How can a nanobody grip a surface where greasy side chains lie among acids, amides and exposed backbone? It has to cover the nonpolar parts while giving any polar group it buries a partner to replace the lost water. That is the problem posed here by YtrA, an HTH-type transcriptional repressor from Lysinibacillus.

The target sequence is: MLPIQIDTNSPLLLYMQVGNQLIEQIAKGHIQDNEMLPSIRNMAQDIGINIHTVSKSYRELEKKAIIKMENRLKATVIARSNRRLDETQLHHLELSIKNMIMEAYVMGYSKKQIKQYITKVLDQVQ

The starting nanobody is: EVQLVESGGGVVQPGGSLRLSCVASRIKKLMRFVAWYRQTPGNQRDWLATINKGMPPEYADSVKGRFTVSRDNAKNTVYLQMNSLRPEDTALYYCRDFTYNYWGQGTLVTVSS

The predicted pose of the binder on its target:
Amino acid sequence: MLPIQIDTNSPLLLYMQVGNQLIEQIAKGHIQDNEMLPSIRNMAQDIGINIHTVSKSYRELEKKAIIKMENRLKATVIARSNRRLDETQLHHLELSIKNMIMEAYVMGYSKKQIKQYITKVLDQVQ
Amino acid sequence: EVQLVESGGGVVQPGGSLRLSCVASRIKKLMRFVAWYRQTPGNQRDWLATINKGMPPEYADSVKGRFTVSRDNAKNTVYLQMNSLRPEDTALYYCRDFTYNYWGQGTLVTVSS
Repeated sequence: MLPIQIDTNSPLLLYMQVGNQLIEQIAKGHIQDNEMLPSIRNMAQDIGINIHTVSKSYRELEKKAIIKMENRLKATVIARSNRRLDETQLHHLELSIKNMIMEAYVMGYSKKQIKQYITKVLDQVQ
Repeated sequence: EVQLVESGGGVVQPGGSLRLSCVASRIKKLMRFVAWYRQTPGNQRDWLATINKGMPPEYADSVKGRFTVSRDNAKNTVYLQMNSLRPEDTALYYCRDFTYNYWGQGTLVTVSS
């Protein structure tokens, strides 16, 4: 199974699909600190999508301080100990988590179901 | 069902050399991004080296200058040349192609006098 799977039937934009799956691989420890990612060109060729879509995905990861880009070509995972979010980024992340939980509850999930799913996801991280 | 196959492991004396190979079974598609890892019992896999097609290879500090990764695109094979081997290099060695996301069984390298 490829580490990056594109679903053209998904409402999620392609660059988000790439970015989200890379974050998952890093969170699970399958891609380690300081490890180099595929180049934008190699990734685009391997998963069969536009090079600009991959570039946008990598740029978004760089904005989140998950990766660093050298010479716009070499992408490397920033070590977890060196990942730093400013106060604004932390606030936005916390708000996003709050909003997802509140929406799930309003949509009909019980508090117990929400807790169980969050626990299940956390059990997958490194 | 694609699998990466590591080979070339064995027993060697300190200071010796080995060349490991990484080949994908049943693949016609070129391996564009390959990384090498090693693992000792009870520990996580340690990243060692990465080769991206079209870019210089990168190495972990622990092996830089002693290990060299290279590729042979005609054979769709990636190599890890290991020189100046030390007892602490004893481990199970794995390759991973990012596109196929498979871990093989690994190849055992034992460095002992």

All complexes described here are computer models, and the binding outcomes are predicted from them rather than measured. Residues are numbered sequentially along each chain, with no antibody numbering scheme. Each candidate is compared with the parent, the best design up to that point. Substitutions are always in the binder.

What happens when CDR1 receives R32N/F33K? Predicted binding is weaker, and the parent stays. In the parent, R32 forms a salt bridge with target D46 and a hydrogen bond to Q45, while F33 covers target M36, L37 and P38. The candidate cannot be placed reliably, so its contacts are unknown. Shortening the arginine and putting a charge beside nonpolar residues are both plausible costs.

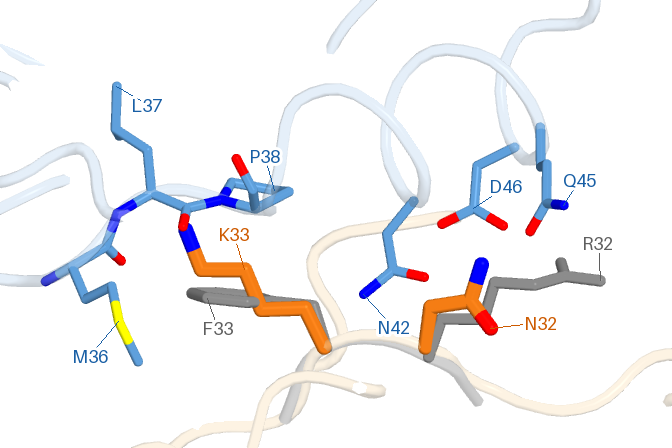
R32N/F33K is overlaid on the parent's pose near target M36, P38, Q45 and D46, with old side chains gray, new ones orange and target residues blue. Only one of the repeated predictions is pictured each time, with dashes for its possible hydrogen bonds; some don't hold up in repeat predictions, and the text doesn't count them.

How does N52D/E58G in CDR2 fare? It is predicted to bind more tightly and becomes the parent. Binder N52 donated or accepted hydrogen bonds at target N42 and the backbone of L37 and S39. D52 gives up L37 but adds a bond to the S39 side chain, and a carboxylate suits such a cluster of donors. G58 loses the salt bridge that E58 made with target K74, so that bridge appears dispensable, although the two effects cannot be separated.

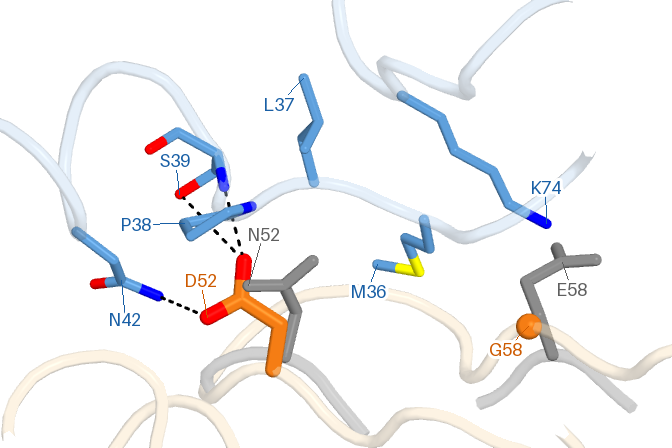
N52D/E58G is shown with target M36, L37, S39, N42 and K74.

What follows from D52Y in CDR2 together with T99M in CDR3? The pair is expected to reduce affinity greatly and is dropped. Y52 rests against target P38 and N42 without the aspartate's hydrogen bonds. M99 still touches target L2 and D46 but lacks the threonine's bond to D46. Framework residues R45 and W47 also lose their backbone bonds to target Q32, which suggests a disturbance well beyond the substituted positions.

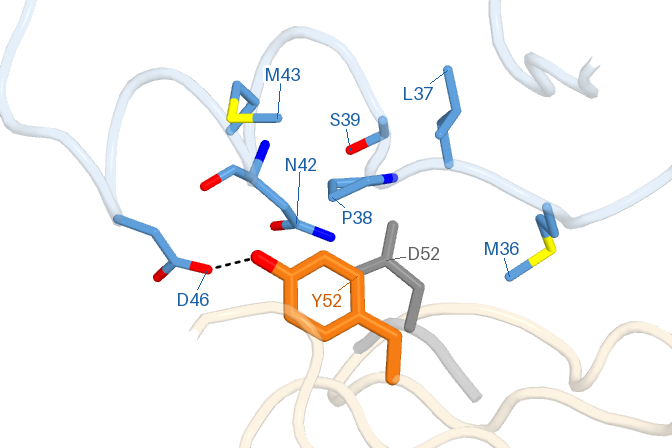
D52Y is shown near target P38, S39 and N42.

Where does G54D/F98W leave the design? Predicted binding is about the same, so the parent is retained. In CDR3, F98 occupies a nonpolar patch formed by target P3, I4, I31, P38 and M43, and W98 fills much the same space, reaching L22 instead of I4. In CDR2, D54 only grazes target S39, R41 and N42, where glycine had no steady contact. Binder K53 and N101 lose backbone hydrogen bonds, perhaps offsetting any gain.

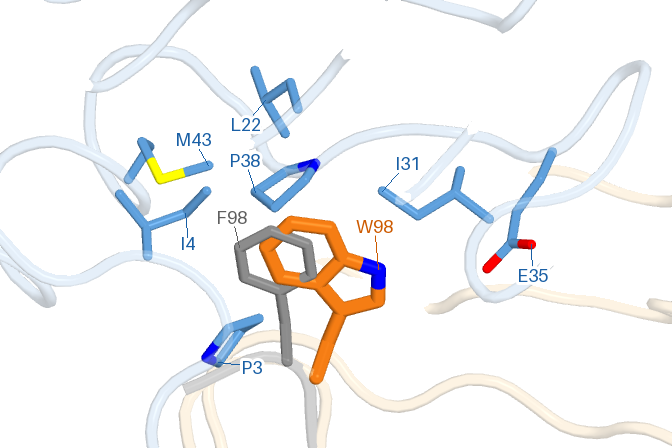
F98W is shown among target P3, I4, L22, I31, P38 and M43.

And if CDR2 carries D52Y/K53A? This candidate is predicted to bind far more weakly and is set aside. The parent's D52 bonds to target S39 and N42, and K53 reaches N42 through its backbone. The modelled pose is too uncertain to give new contacts. Since alanine retains that backbone, and both candidates with Y52 fare badly, the tyrosine is the likelier cause.

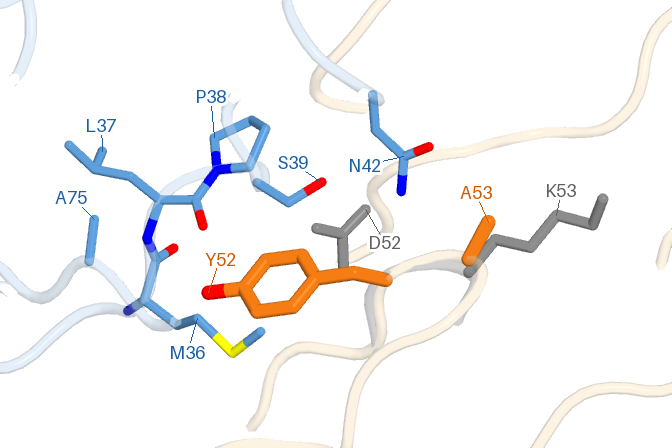
D52Y/K53A is superimposed on the parent's pose beside target P38, S39 and N42.

What does T99Y/Y100P do in CDR3? Predicted binding is stronger, and both substitutions are carried forward. Y99 surrenders the threonine's hydrogen bond to target D46 but spreads across L2, P3, D46 and I47, a largely nonpolar surface suited to a broad ring. Y100 had leaned on target L2, whereas P100 only brushes the target's N-terminus. The wider coverage at 99 may help, as may a loop stiffened by proline.

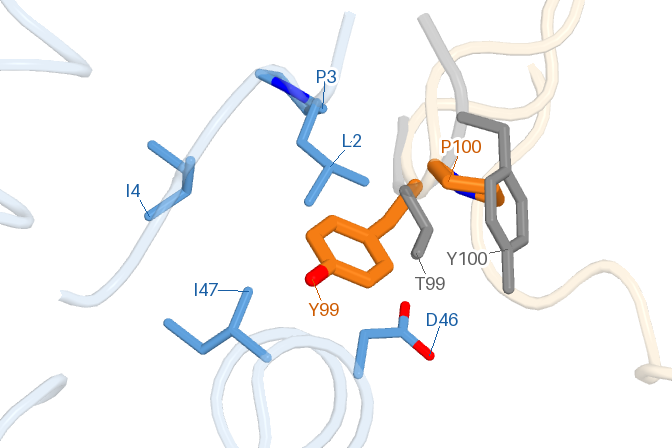
T99Y/Y100P is shown with target L2, P3, I4, D46 and I47.

How does the binder respond to F33L in CDR1 with P56F in CDR2? It is predicted to bind much more weakly, and the parent stands. F33 lay over target M36, L37 and P38, while P56 scarcely met M36. No dependable pose emerges for the candidate. Leucine might fit poorly, or losing proline might reshape CDR2, but the contacts cannot decide between these.

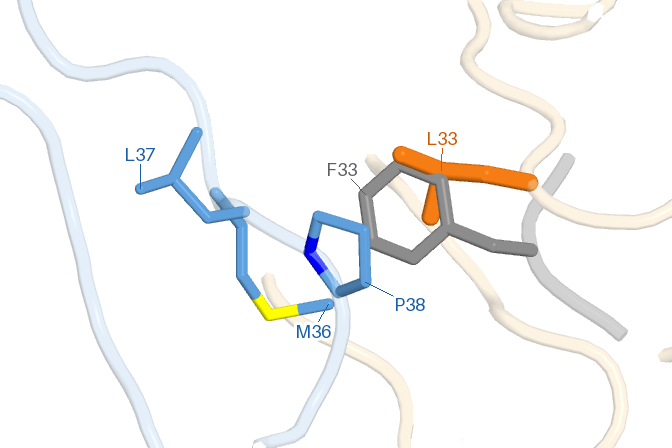
F33L is shown beside target M36, L37 and P38.

What about F33T/F98W, spanning CDR1 and CDR3? The pair is expected to enhance affinity and gives the new parent. W98 keeps the phenylalanine's contacts with target P3, I31, P38 and M43 and adds L22. The smaller T33 retains only P38, but binder W47 now meets target M36, and T50 bonds to its backbone. Trimming position 33 may let these neighbors settle closer. W98 brought no predicted gain alongside G54D, so it cannot simply be given the credit.

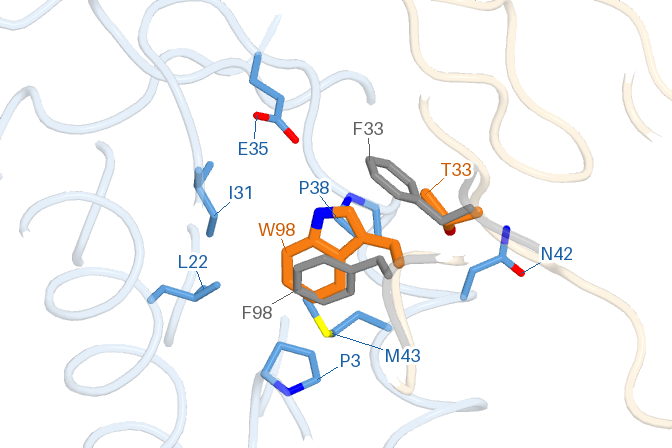
F33T/F98W is shown with target P3, L22, I31, P38 and M43.

What is the effect of placing serines in CDR1 and CDR3, as R32S/Y99S? Predicted binding is far weaker, and the candidate is discarded. S32 can hydrogen bond to target D46 but loses the arginine's salt bridge and its contacts with N42 and Q45. S99 touches only D46, abandoning the L2, P3, I4 and I47 that tyrosine covered. Serine is probably too small to span these surfaces.

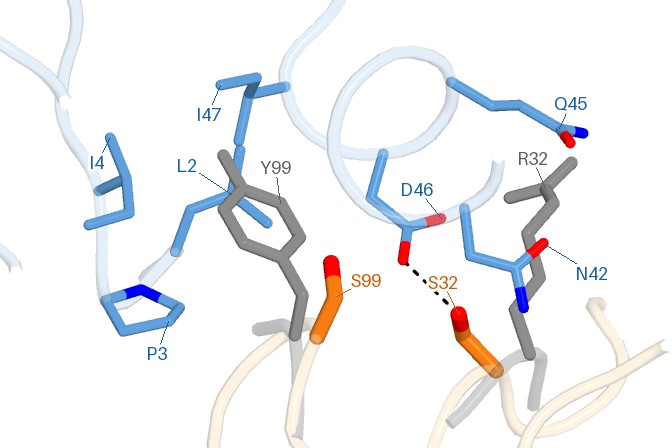
R32S/Y99S is shown near target L2, P3, I4, Q45, D46 and I47.

What if the same positions take R32L/Y99W? Expected affinity is essentially unchanged, and the parent remains. L32 lies against target N42, Q45 and D46, as arginine did, without the polar bonds. W99 covers most of the tyrosine's patch, losing target L2 but gaining a hydrogen bond to the backbone of I4. Either bulk matters more than charge at 32, or the tryptophan compensates for the missing salt bridge.

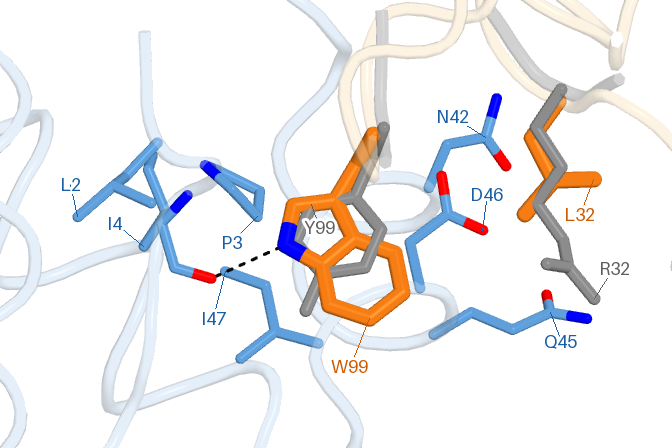
R32L/Y99W is shown with target P3, I4, N42, Q45, D46 and I47.

How does M55G in CDR2 combine with Y99F in CDR3? The candidate is predicted to bind about as tightly as the parent, which is kept. G55 gives up the methionine's contacts with target S39, L73 and K74. F99 still covers target L2, P3, D46 and I47, though no longer I4. The simplest inference is that both the methionine and the tyrosine hydroxyl contribute little.

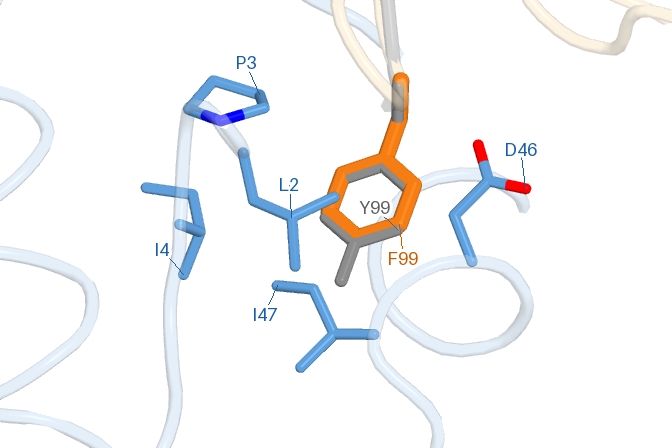
Y99F is shown against target L2, P3, I4, D46 and I47.

What comes of K29S/T33A in CDR1? It is expected to reduce affinity and is not adopted. The parent's K29 forms a salt bridge with target D46, while S29 makes no lasting contact, and binder R32 also lies less closely against D46. A33 touches target P38 just as threonine did. The contacts therefore point toward the lost lysine, though an effect of alanine is not excluded.

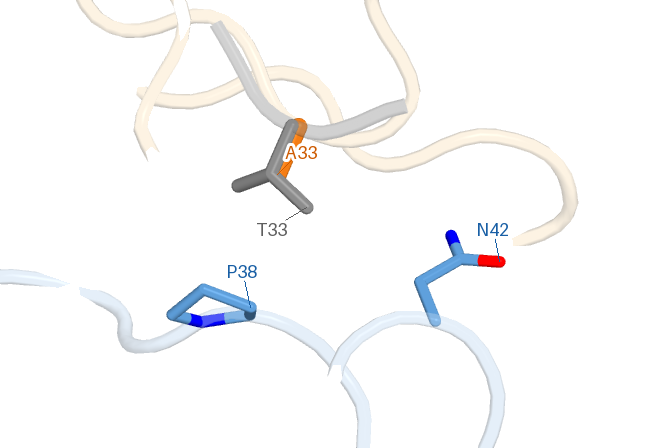
T33A is shown near target P38 and N42.

What does CDR2 make of K53L/P56W? Predicted binding holds roughly level, so the parent continues. L53 preserves the bond to target N42, as is natural for an interaction made through the backbone. W56 reaches target N71, L73 and K74, whereas proline only skimmed M36. This added contact brings no evident benefit, perhaps because it lies at the exposed rim of the site.

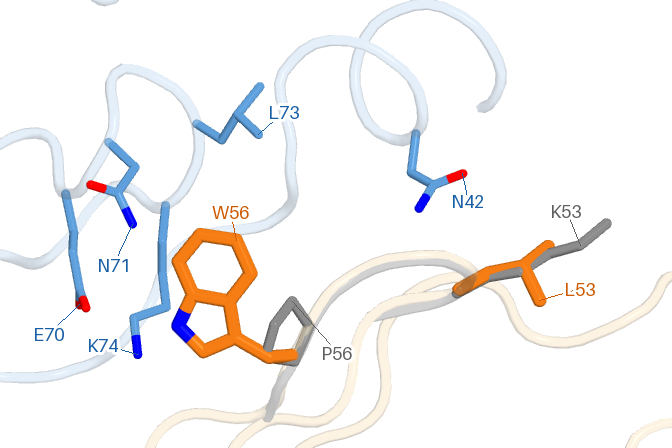
K53L/P56W is shown with target N42, N71, L73 and K74.

What results from D52A in CDR2 with R96Q in CDR3? The candidate is predicted to bind more weakly and goes no further. A52 cannot make the aspartate's hydrogen bonds to target S39 and N42, and Q96 loses the arginine's salt bridge with target E35. Binder T50 also releases the backbone of target M36. With polar anchors removed in both loops, neither substitution can be blamed alone.

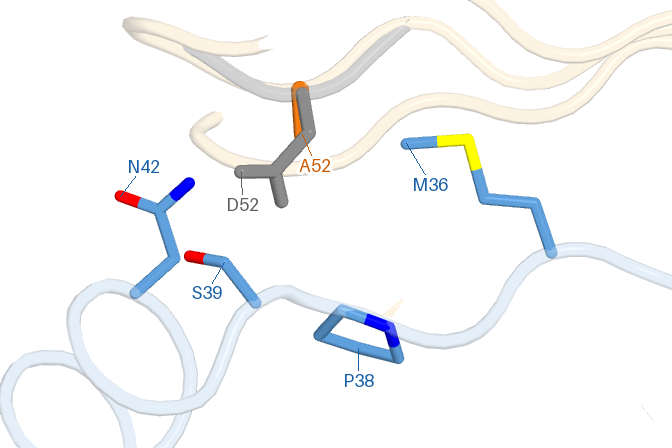
D52A is shown beside target M36, P38, S39 and N42.

How does D52H/P56W in CDR2 compare? Predicted binding is weaker, leaving the parent in place. H52 touches target M36, P38 and S39 and keeps the bond to the S39 backbone, but loses those to the S39 side chain and N42. W56 here hardly reaches M36, much like proline. Because P56W was tolerated alongside K53L, histidine's incomplete hydrogen bonding is the more probable cost.

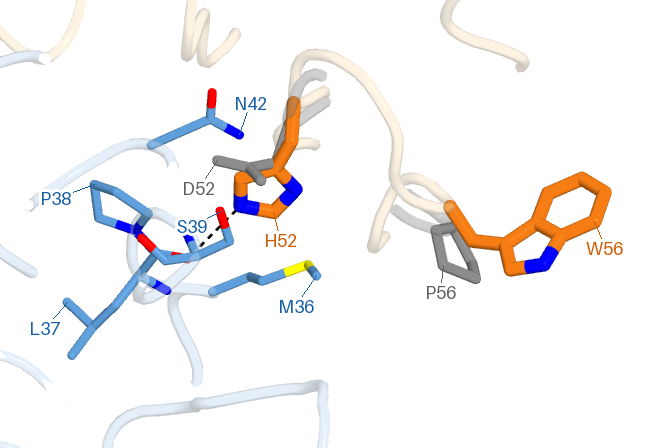
D52H/P56W is shown near target M36, P38, S39 and N42.

What happens with W98G/Y99N in CDR3? These substitutions are expected to reduce affinity sharply and are rejected. The parent's rings cover target L2, P3, I4, L22, I31, P38, M43 and I47 between them, whereas G98 and N99 make only glancing contact near the N-terminus. Binder K29 also loses its salt bridge with target D46. Leaving so much nonpolar surface uncovered probably explains the drop.

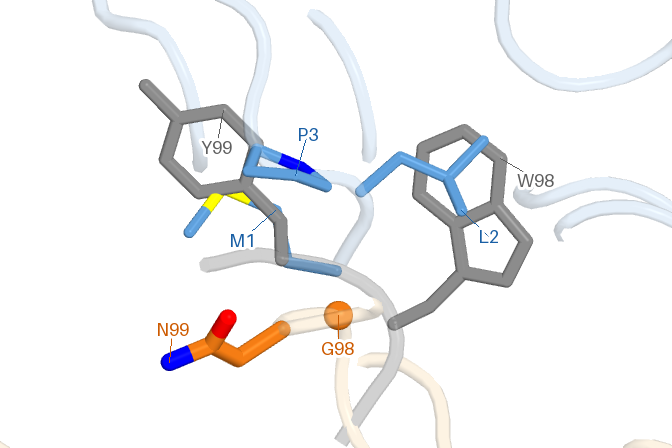
W98G/Y99N is shown by target M1, L2 and P3, with the parent overlaid on the candidate's pose.

The best design overall thus combines N52D/E58G, T99Y/Y100P and F33T/F98W. It is predicted to bind far more tightly than the starting nanobody, and its interface is modelled with confidence.

Its sequence is: EVQLVESGGGVVQPGGSLRLSCVASRIKKLMRTVAWYRQTPGNQRDWLATIDKGMPPGYADSVKGRFTVSRDNAKNTVYLQMNSLRPEDTALYYCRDWYPNYWGQGTLVTVSS

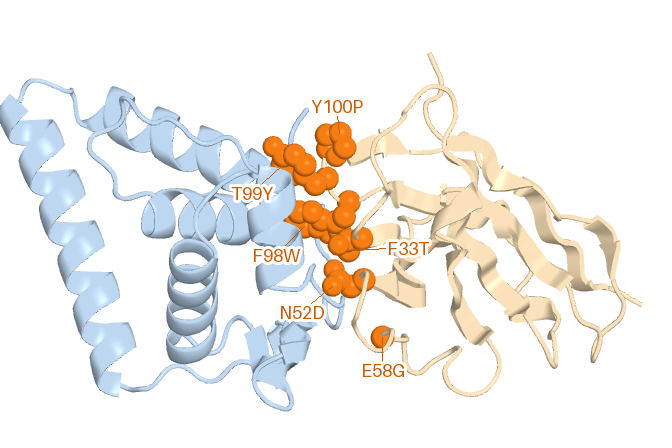
The final complex is shown with the target pale blue, the binder pale orange and the side chains that differ from the start as orange spheres.

What, then, does this target want from a binder? The predictions favor neighboring aromatic residues in CDR3: tryptophan or phenylalanine at 98 against target P3, I31, P38 and M43, and tyrosine at 99 over the N-terminus and I47, with phenylalanine or tryptophan apparently tolerated there. At 52 they favor aspartate, a compact acceptor for target S39 and N42, and at 33 they favor threonine when it is paired with W98.

Around these, the preferred design sets K29 and R32 against target D46 and R96 against E35, although a bulky leucine can serve at 32 alongside W99. Its framework residues Y37, R45 and W47 hold target Q32 and E35, while positions 53 to 56 and 58 appear more permissive. Since every candidate changes a pair of residues, these preferences are inferences. The predictions argue against tyrosine, histidine or alanine at 52, against stripping away the basic residues that face the target's acids, and against replacing the rings at 98 and 99 with small side chains.